User: What surface does this minibinder cover on its target, a pterin cluster protein from an unclassified Haloferax?

Target, possibly one domain of the protein: MTTTVEVNLTGHVRSAAGTHQVEFTFAGETLRAFLDAFFEAYDVRDLVIAEREADATTRGWARVEQPPGTWRKNPEGEQTRPYARVLVNGVFNENLDGFDTLLEDGDRVALMKPFLYCV

Starting binder: SYEPLSDEDVKNIVRILRDIEEYRKHSSDIRRRIEEFIRMIKERKITPQEVDREFEELMRAIYNQ

Predicted starting complex, target first:
């Protein structure tokens, strides 16, 4: 089974990947499956994902006490680096099911770090 | 230094902001702020540094309501 999503890339992720937007097809249906396939194709994992929790943060702009929906703390290795964000259809994955979030054909995934690239 | 916003940058950023706007109901103040932000980006009345700063502040405002 394959899923096709639209990927929007900003900031350093856009610069490293060489494109603003790409239609991407992957095997499976989870955000995790998408990310594994995408990072294999576009070697940008280190810009987005913190290997250790000490290097991860949602500080800076996504600090919420009572967000809409269920807020979750993703496990170590599935957390973003400072100012990096992974959104599904405009929703932070932490307000969904984290990397277990199910994707459908035509969904939009944004990989951001940050909005624009400063040289 | 920074580079000017390209048409493709603007299109990409505006799509992300529209997705955020459409996800849930926002207060009239937040919706107005999102629309003004989109307008300033489209009109090139905002620098790349200002775009990043406003996005961060906007997300804090949305999540801290």
């Amino acid at each position: 089974m394959t899923t096709t999503v639209e990927v929007n890339l900003t900031g350093h992720v856009r610069s490293a990947a060489g494109t603003h937007q790409v239609e991407f097809t992957f095997a499976g249906e989870t955000l995790r499956a998408f990310l594994d396939a995408f990072f294999e194709a576009y070697d940008v994992r280190d810009l987005v994902i913190a290997e250790r929790e000490a290097d991860a943060t949602t500080r800076g702009w996504a600090r919420v006490e009572q967000p809409p929906g269920t807020w979750r703390k993703n496990p170590e290795g599935e957390q973003t680096r400072p100012y990096a964000r992974v959104l599904v259809n405009g929703v932070f994955n932490e307000n969904l099911d984290g990397f277990d979030t199910l994707l459908e054909d035509g969904d939009r995934v944004a990989l951001m770090k940050p909005f624009l690239y400063c040289v | 230094s920074y580079e000017p916003l390209s048409d493709e940058d603007v299109k990409n950023i505006v799509r992300i902001l529209r997705d955020i706007e459409e996800y849930r109901k926002h207060s009239s103040d937040i919706r107005r702020r999102i629309e003004e932000f989109i307008r300033m980006i489209k009109e090139r009345k905002i620098t790349p540094q200002e775009v990043d700063r406003e996005f961060e502040e906007l997300m804090r405002a949305i999540y801290n309501q």

Reply: It covers a set of strands and their neighbouring loops. The binder's first helix lies across target Asn8, Leu87, Arg108 and Met112, while its third helix meets target loop residues Trp61, Phe92 and Phe115. The structures here are computed, so every effect on binding is a prediction rather than a measurement.

User: What does the binder replacement Asp52→Met do?

Reply: The modelled interface deteriorates sharply. Asp52, in the third helix, rests against target Pro114 and Phe115 and hydrogen-bonds to the backbone of Phe115 and Leu116. Methionine touches target Trp61, Tyr83 and Phe115, but this packing apparently cannot make up for the lost bonds.

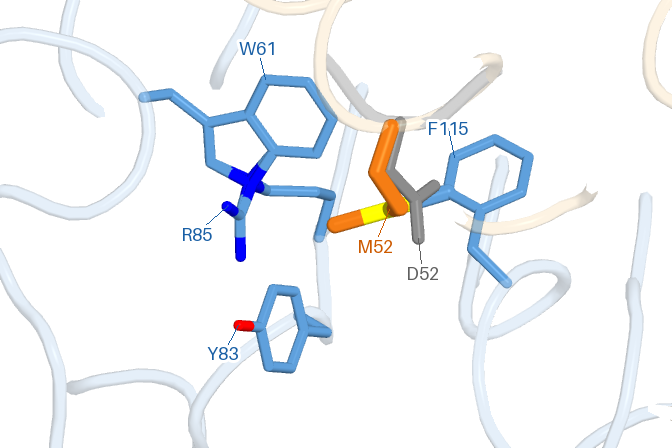
Asp52→Met near target Trp61, Tyr83 and Phe115, with the old side chain gray, the new one orange and target residues blue. The close-ups each come from a single predicted structure, whose polar contacts are dashed; only those that persist from model to model count as bonds in the text.

User: What about Arg15→Tyr + Asp52→Glu + Arg60→Glu?

Reply: This step is predicted to be severely damaging. Originally Arg15 lies against target Arg108, Asp52 bonds to the target backbone, and Arg60 grazes target Trp61. Glutamate may be too long to reproduce Asp52's bonds, but the variant cannot be placed reliably, and no replacement can be singled out.

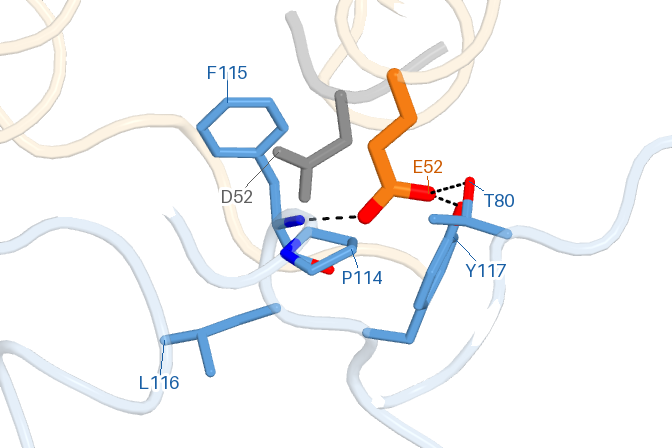
Asp52→Glu beside target Pro114, Phe115 and Leu116.

User: And Arg15→Val + Val51→Leu + Asp52→Arg?

Reply: The modelled interface deteriorates. The binder shifts: position 15 moves from target Arg108 to Gly11 and His12, and position 51 from target Phe115 to Tyr117. Arg52 bonds to target Asn95 instead of the loop backbone, and binder Asn12 loses its bond to target Asn8.

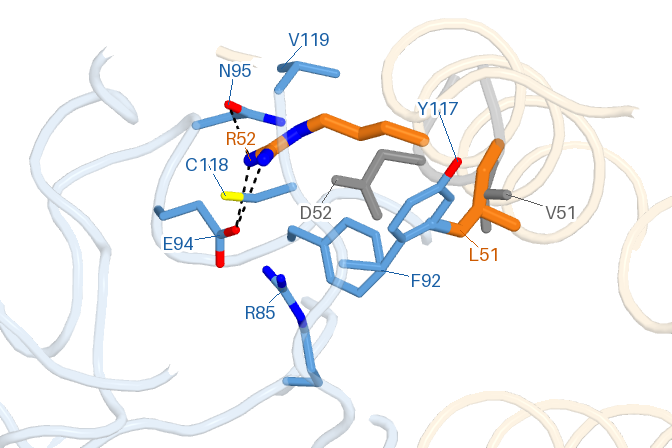
Val51→Leu + Asp52→Arg with target Asn95 and Tyr117.

User: How does Ser1→Gln + Glu8→Phe + Asp9→Glu fare?

Reply: It is predicted to be highly damaging. Beforehand, Ser1 and Asp9 only brush the target, while Glu8, in the first helix, lies against target His20. No dependable arrangement emerges afterwards, so the contacts leave the cause open.

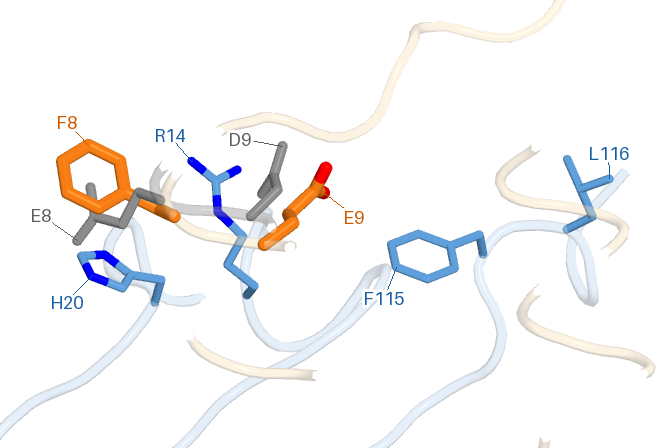
Glu8→Phe + Asp9→Glu near target Arg14 and His20.

User: What happens with Met59→Phe?

Reply: The modelled interface improves, making this the best design so far. Methionine in the third helix touches target Trp61 and Phe92. With phenylalanine the binder shifts, and the ring meets target Arg85, Phe92 and Met112. A flat, nonpolar ring probably fills this patch better than a flexible chain.

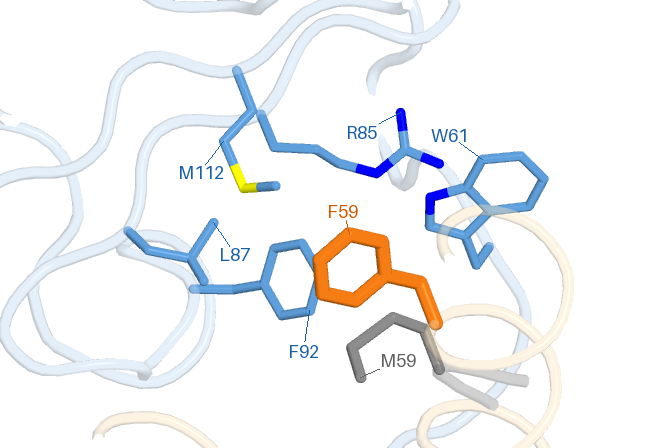
Met59→Phe among target Trp61, Arg85, Phe92 and Met112.

User: With Phe59 in place, what about Asn12→Phe + Arg15→Leu + Phe55→Met?

Reply: The combination is predicted to be severely damaging. Asn12 hydrogen-bonds to target Asn8 and the backbone of Leu9 and His20, while Arg15 and Phe55 touch target Arg108 and Met112, respectively. A phenylalanine side chain cannot make those bonds, which may contribute, though the variant has no trustworthy placement.

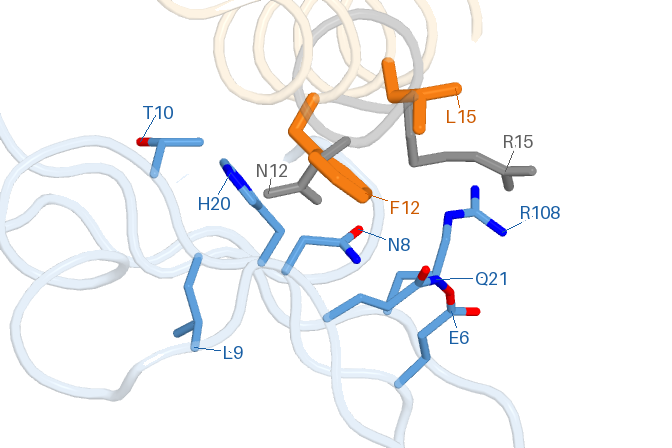
Asn12→Phe + Arg15→Leu near target Asn8, Leu9, His20 and Arg108.

User: And Ser1→Asp + Ile16→Pro + Asp19→Leu?

Reply: The modelled interface deteriorates greatly, leaving no reliable arrangement. Ser1 is peripheral, but Ile16 sits on target Asn8, Ala110 and Met112, and Asp19 forms a salt bridge with target Arg108. Proline may disrupt the first helix, and leucine cannot pair with a charge.

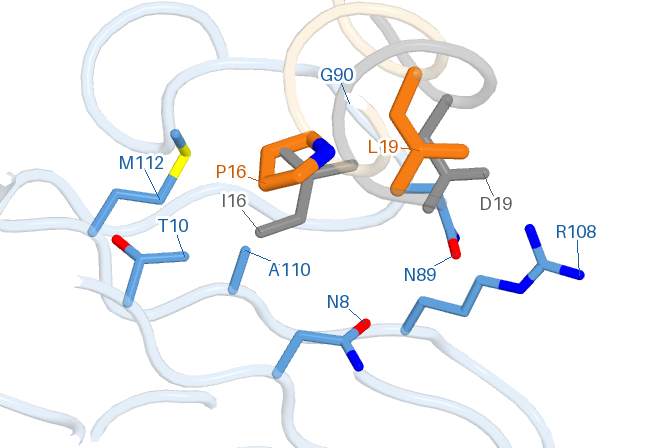
Ile16→Pro + Asp19→Leu facing target Arg108, Ala110 and Met112.

User: What does Asn12→Ser + Tyr23→Ala + Val51→Thr do?

Reply: This step is predicted to be advantageous, and all three join Phe59 in the best design so far. Ser12 keeps the bond to target Leu9's backbone, though not those to Asn8 and His20. Ala23 largely gives up tyrosine's contact with target Val91, and Thr51 stays against target Phe115. Binder Asp9 trades a bond to target His20 for contact with Arg14. Which replacement brings the gain is unresolved.

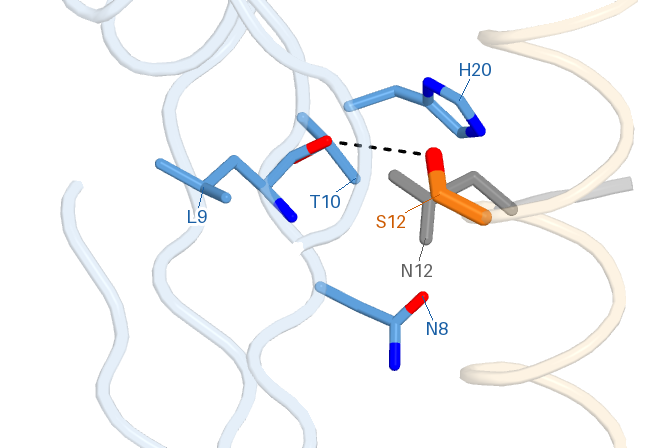
Asn12→Ser beside target Asn8, Leu9 and His20.

User: From there, what about Arg15→Ser?

Reply: It is predicted to be tolerated, with no clear change, so Arg15 stays. Serine replaces a positive charge close to target Arg108 with a hydrogen bond to it. That looks favorable, but losses elsewhere, including binder Asp19's contact with target Asn89, may offset it.

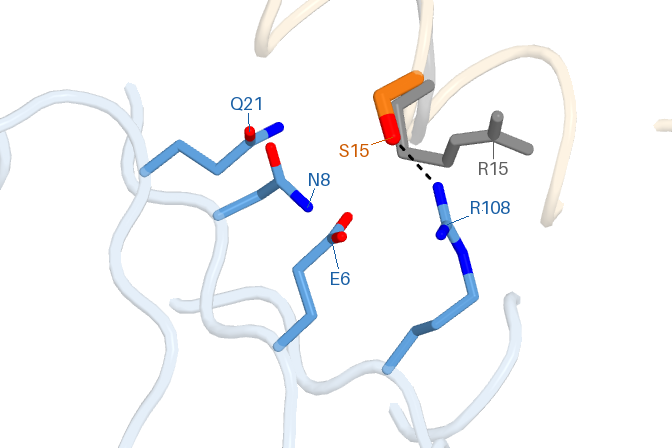
Arg15→Ser near target Asn8 and Arg108.

User: And Thr51→Ser?

Reply: The modelled interface deteriorates sharply. Position 51 moves from target Phe115 to Leu116, and the binder shifts, with its Leu17 and Phe37 meeting that ring in place of Leu5 and Asp9. Valine and threonine both branch near the backbone and both touch Phe115, suggesting that this shape helps seat the binder.

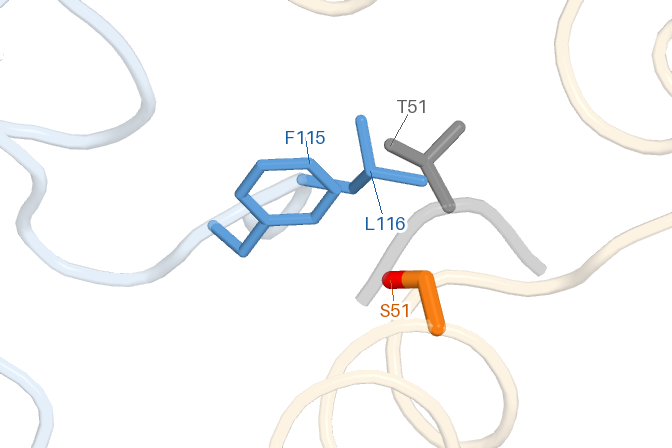
Thr51→Ser with target Phe115 and Leu116.

User: How does Arg24→Met fare?

Reply: The modelled interface is essentially unchanged, and Arg24 remains. Arginine, in the first helix, only skims target Trp71, and methionine finds no consistent partner, so little seems to depend on this position.

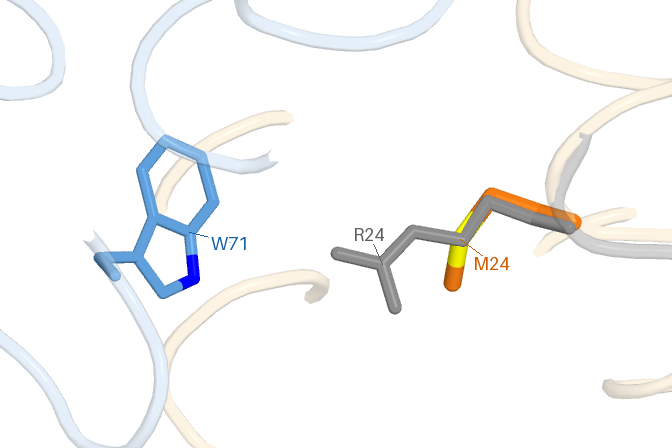
Arg24→Met near target Trp71.

User: What about Ala23→Gln + Asp52→Gly + Glu56→Asp?

Reply: Together they are predicted to be very damaging. Gln23 reaches target Val91, and Asp56 keeps the salt bridge with target Arg85 while losing contact with Tyr83. Gly52 forfeits the bonds to the target backbone, and binder Leu5 and Ile13 leave target Phe115. Given the methionine result, losing Asp52 is a likely contributor.

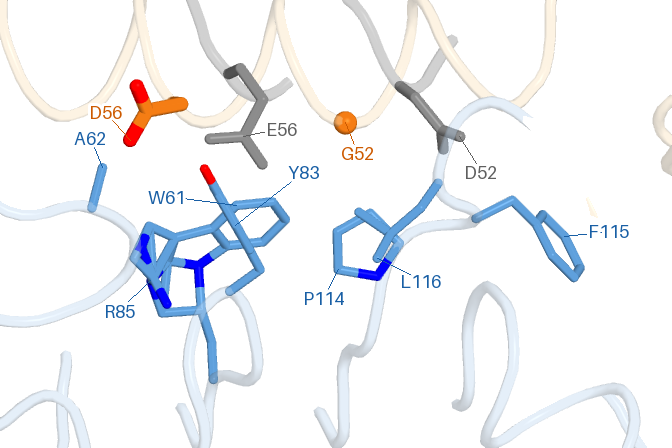
Asp52→Gly + Glu56→Asp near target Tyr83, Arg85 and Phe115.

User: What does Ile20→Leu do?

Reply: This replacement is predicted to be tolerated but brings no clear gain, so Ile20 stays. Both side chains reach from the first helix to target Leu87 and Gly90, a patch that seems to accept either nonpolar shape.

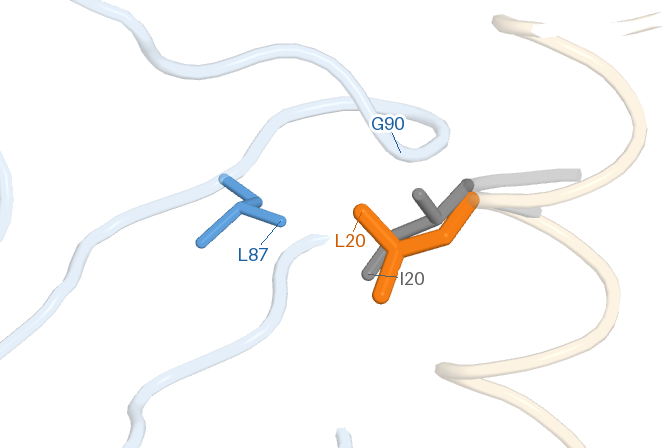
Ile20→Leu against target Leu87 and Gly90.

User: And Leu5→Ala?

Reply: The modelled interface deteriorates. Leu5, in the binder's opening loop, leans on target Phe115, whereas alanine makes no lasting contact. Binder Asp9 and Ile13 also lose that ring, so leucine probably helps hold a cluster around it.

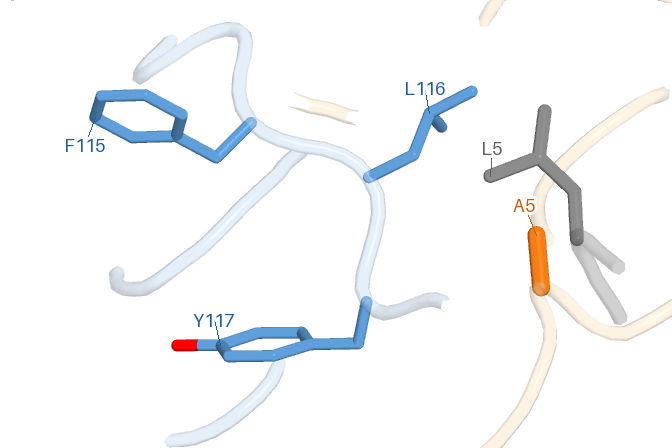
Leu5→Ala near target Phe115, Leu116 and Tyr117.

User: What happens with Phe59→Tyr?

Reply: It is predicted to be damaging. Tyrosine retains target Arg85, Phe92 and Met112 and adds Trp61, so the contacts alone do not explain the result. One possibility is that its hydroxyl is costly to bury without a bonding partner.

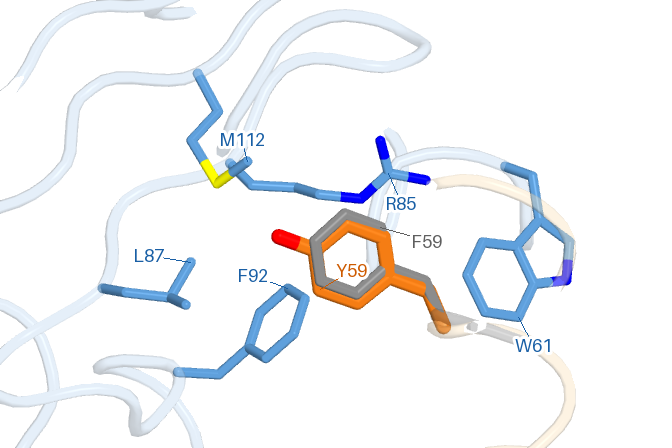
Phe59→Tyr among target Trp61, Arg85, Phe92 and Met112.

User: How about Glu8→Gln + Ser12→Leu + Gln49→Trp?

Reply: In this step the modelled interface deteriorates. Gln8 still touches target His20, and Trp49, in the third helix, adds target Tyr117 to the existing Leu116 contact. Leu12 stays against target Asn8 and His20 but loses the bond to Leu9's backbone, which may outweigh the added packing.

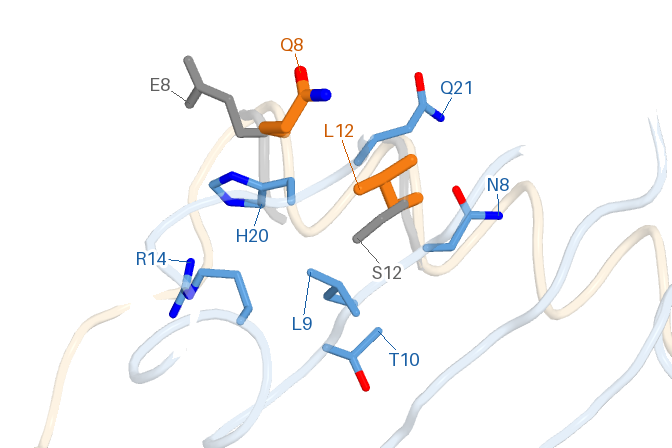
Glu8→Gln + Ser12→Leu beside target Asn8, Leu9 and His20.

User: And Leu5→Met + Ser6→Ile + Phe59→Ile?

Reply: This set is predicted to be damaging. The binder shifts, with Met5 still on target Phe115 and Ile6 pressing on target Arg14, which serine only brushes. Ile59 keeps target Phe92 but loses Arg85 and Met112. The missing ring is a plausible cause, though it is not isolated here.

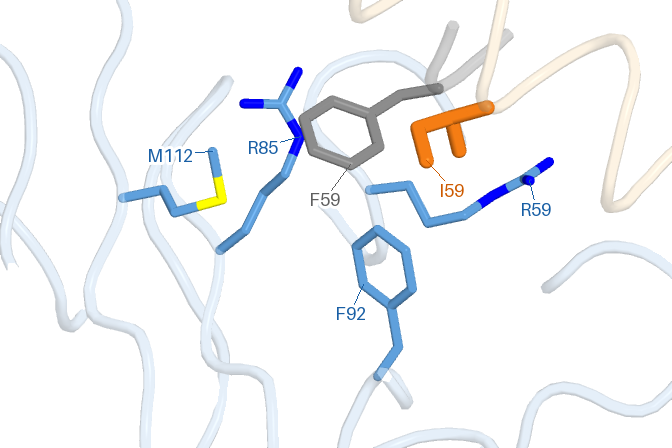
Phe59→Ile near target Arg85, Phe92 and Met112.

User: Which design is best overall?

Reply: The one carrying Asn12→Ser + Tyr23→Ala + Val51→Thr + Met59→Phe. Its modelled interface improves greatly on the start and is predicted with confidence.

Final binder: SYEPLSDEDVKSIVRILRDIEEARKHSSDIRRRIEEFIRMIKERKITPQETDREFEELFRAIYNQ

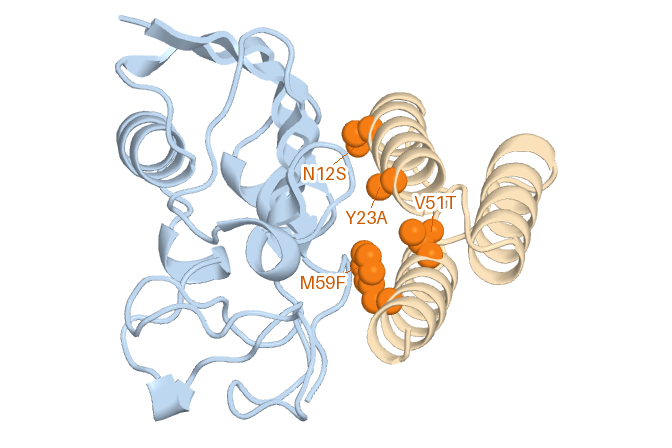
The final complex, with the target pale blue, the binder pale orange and side chains that differ from the start as orange spheres.

User: What does this target want from a binder?

Reply: The predictions favor a close fit around target Phe115: aspartate at binder position 52 to bond to the loop backbone, a small branched side chain such as threonine at 51, and a sizeable nonpolar one such as leucine at 5. At binder position 59 they favor phenylalanine, set against target Arg85, Phe92 and Met112.

Combined replacements suggest, less firmly, keeping a small hydrogen-bonding residue at binder position 12, nonpolar Ile16 on the strands, and Asp19 opposite target Arg108. Binder positions 15, 20 and 24 show some latitude. The predictions argue against removing Asp52, trimming positions 5 or 51 and adding a hydroxyl to Phe59, and more tentatively against bulky nonpolar residues at 12 or proline within the first helix.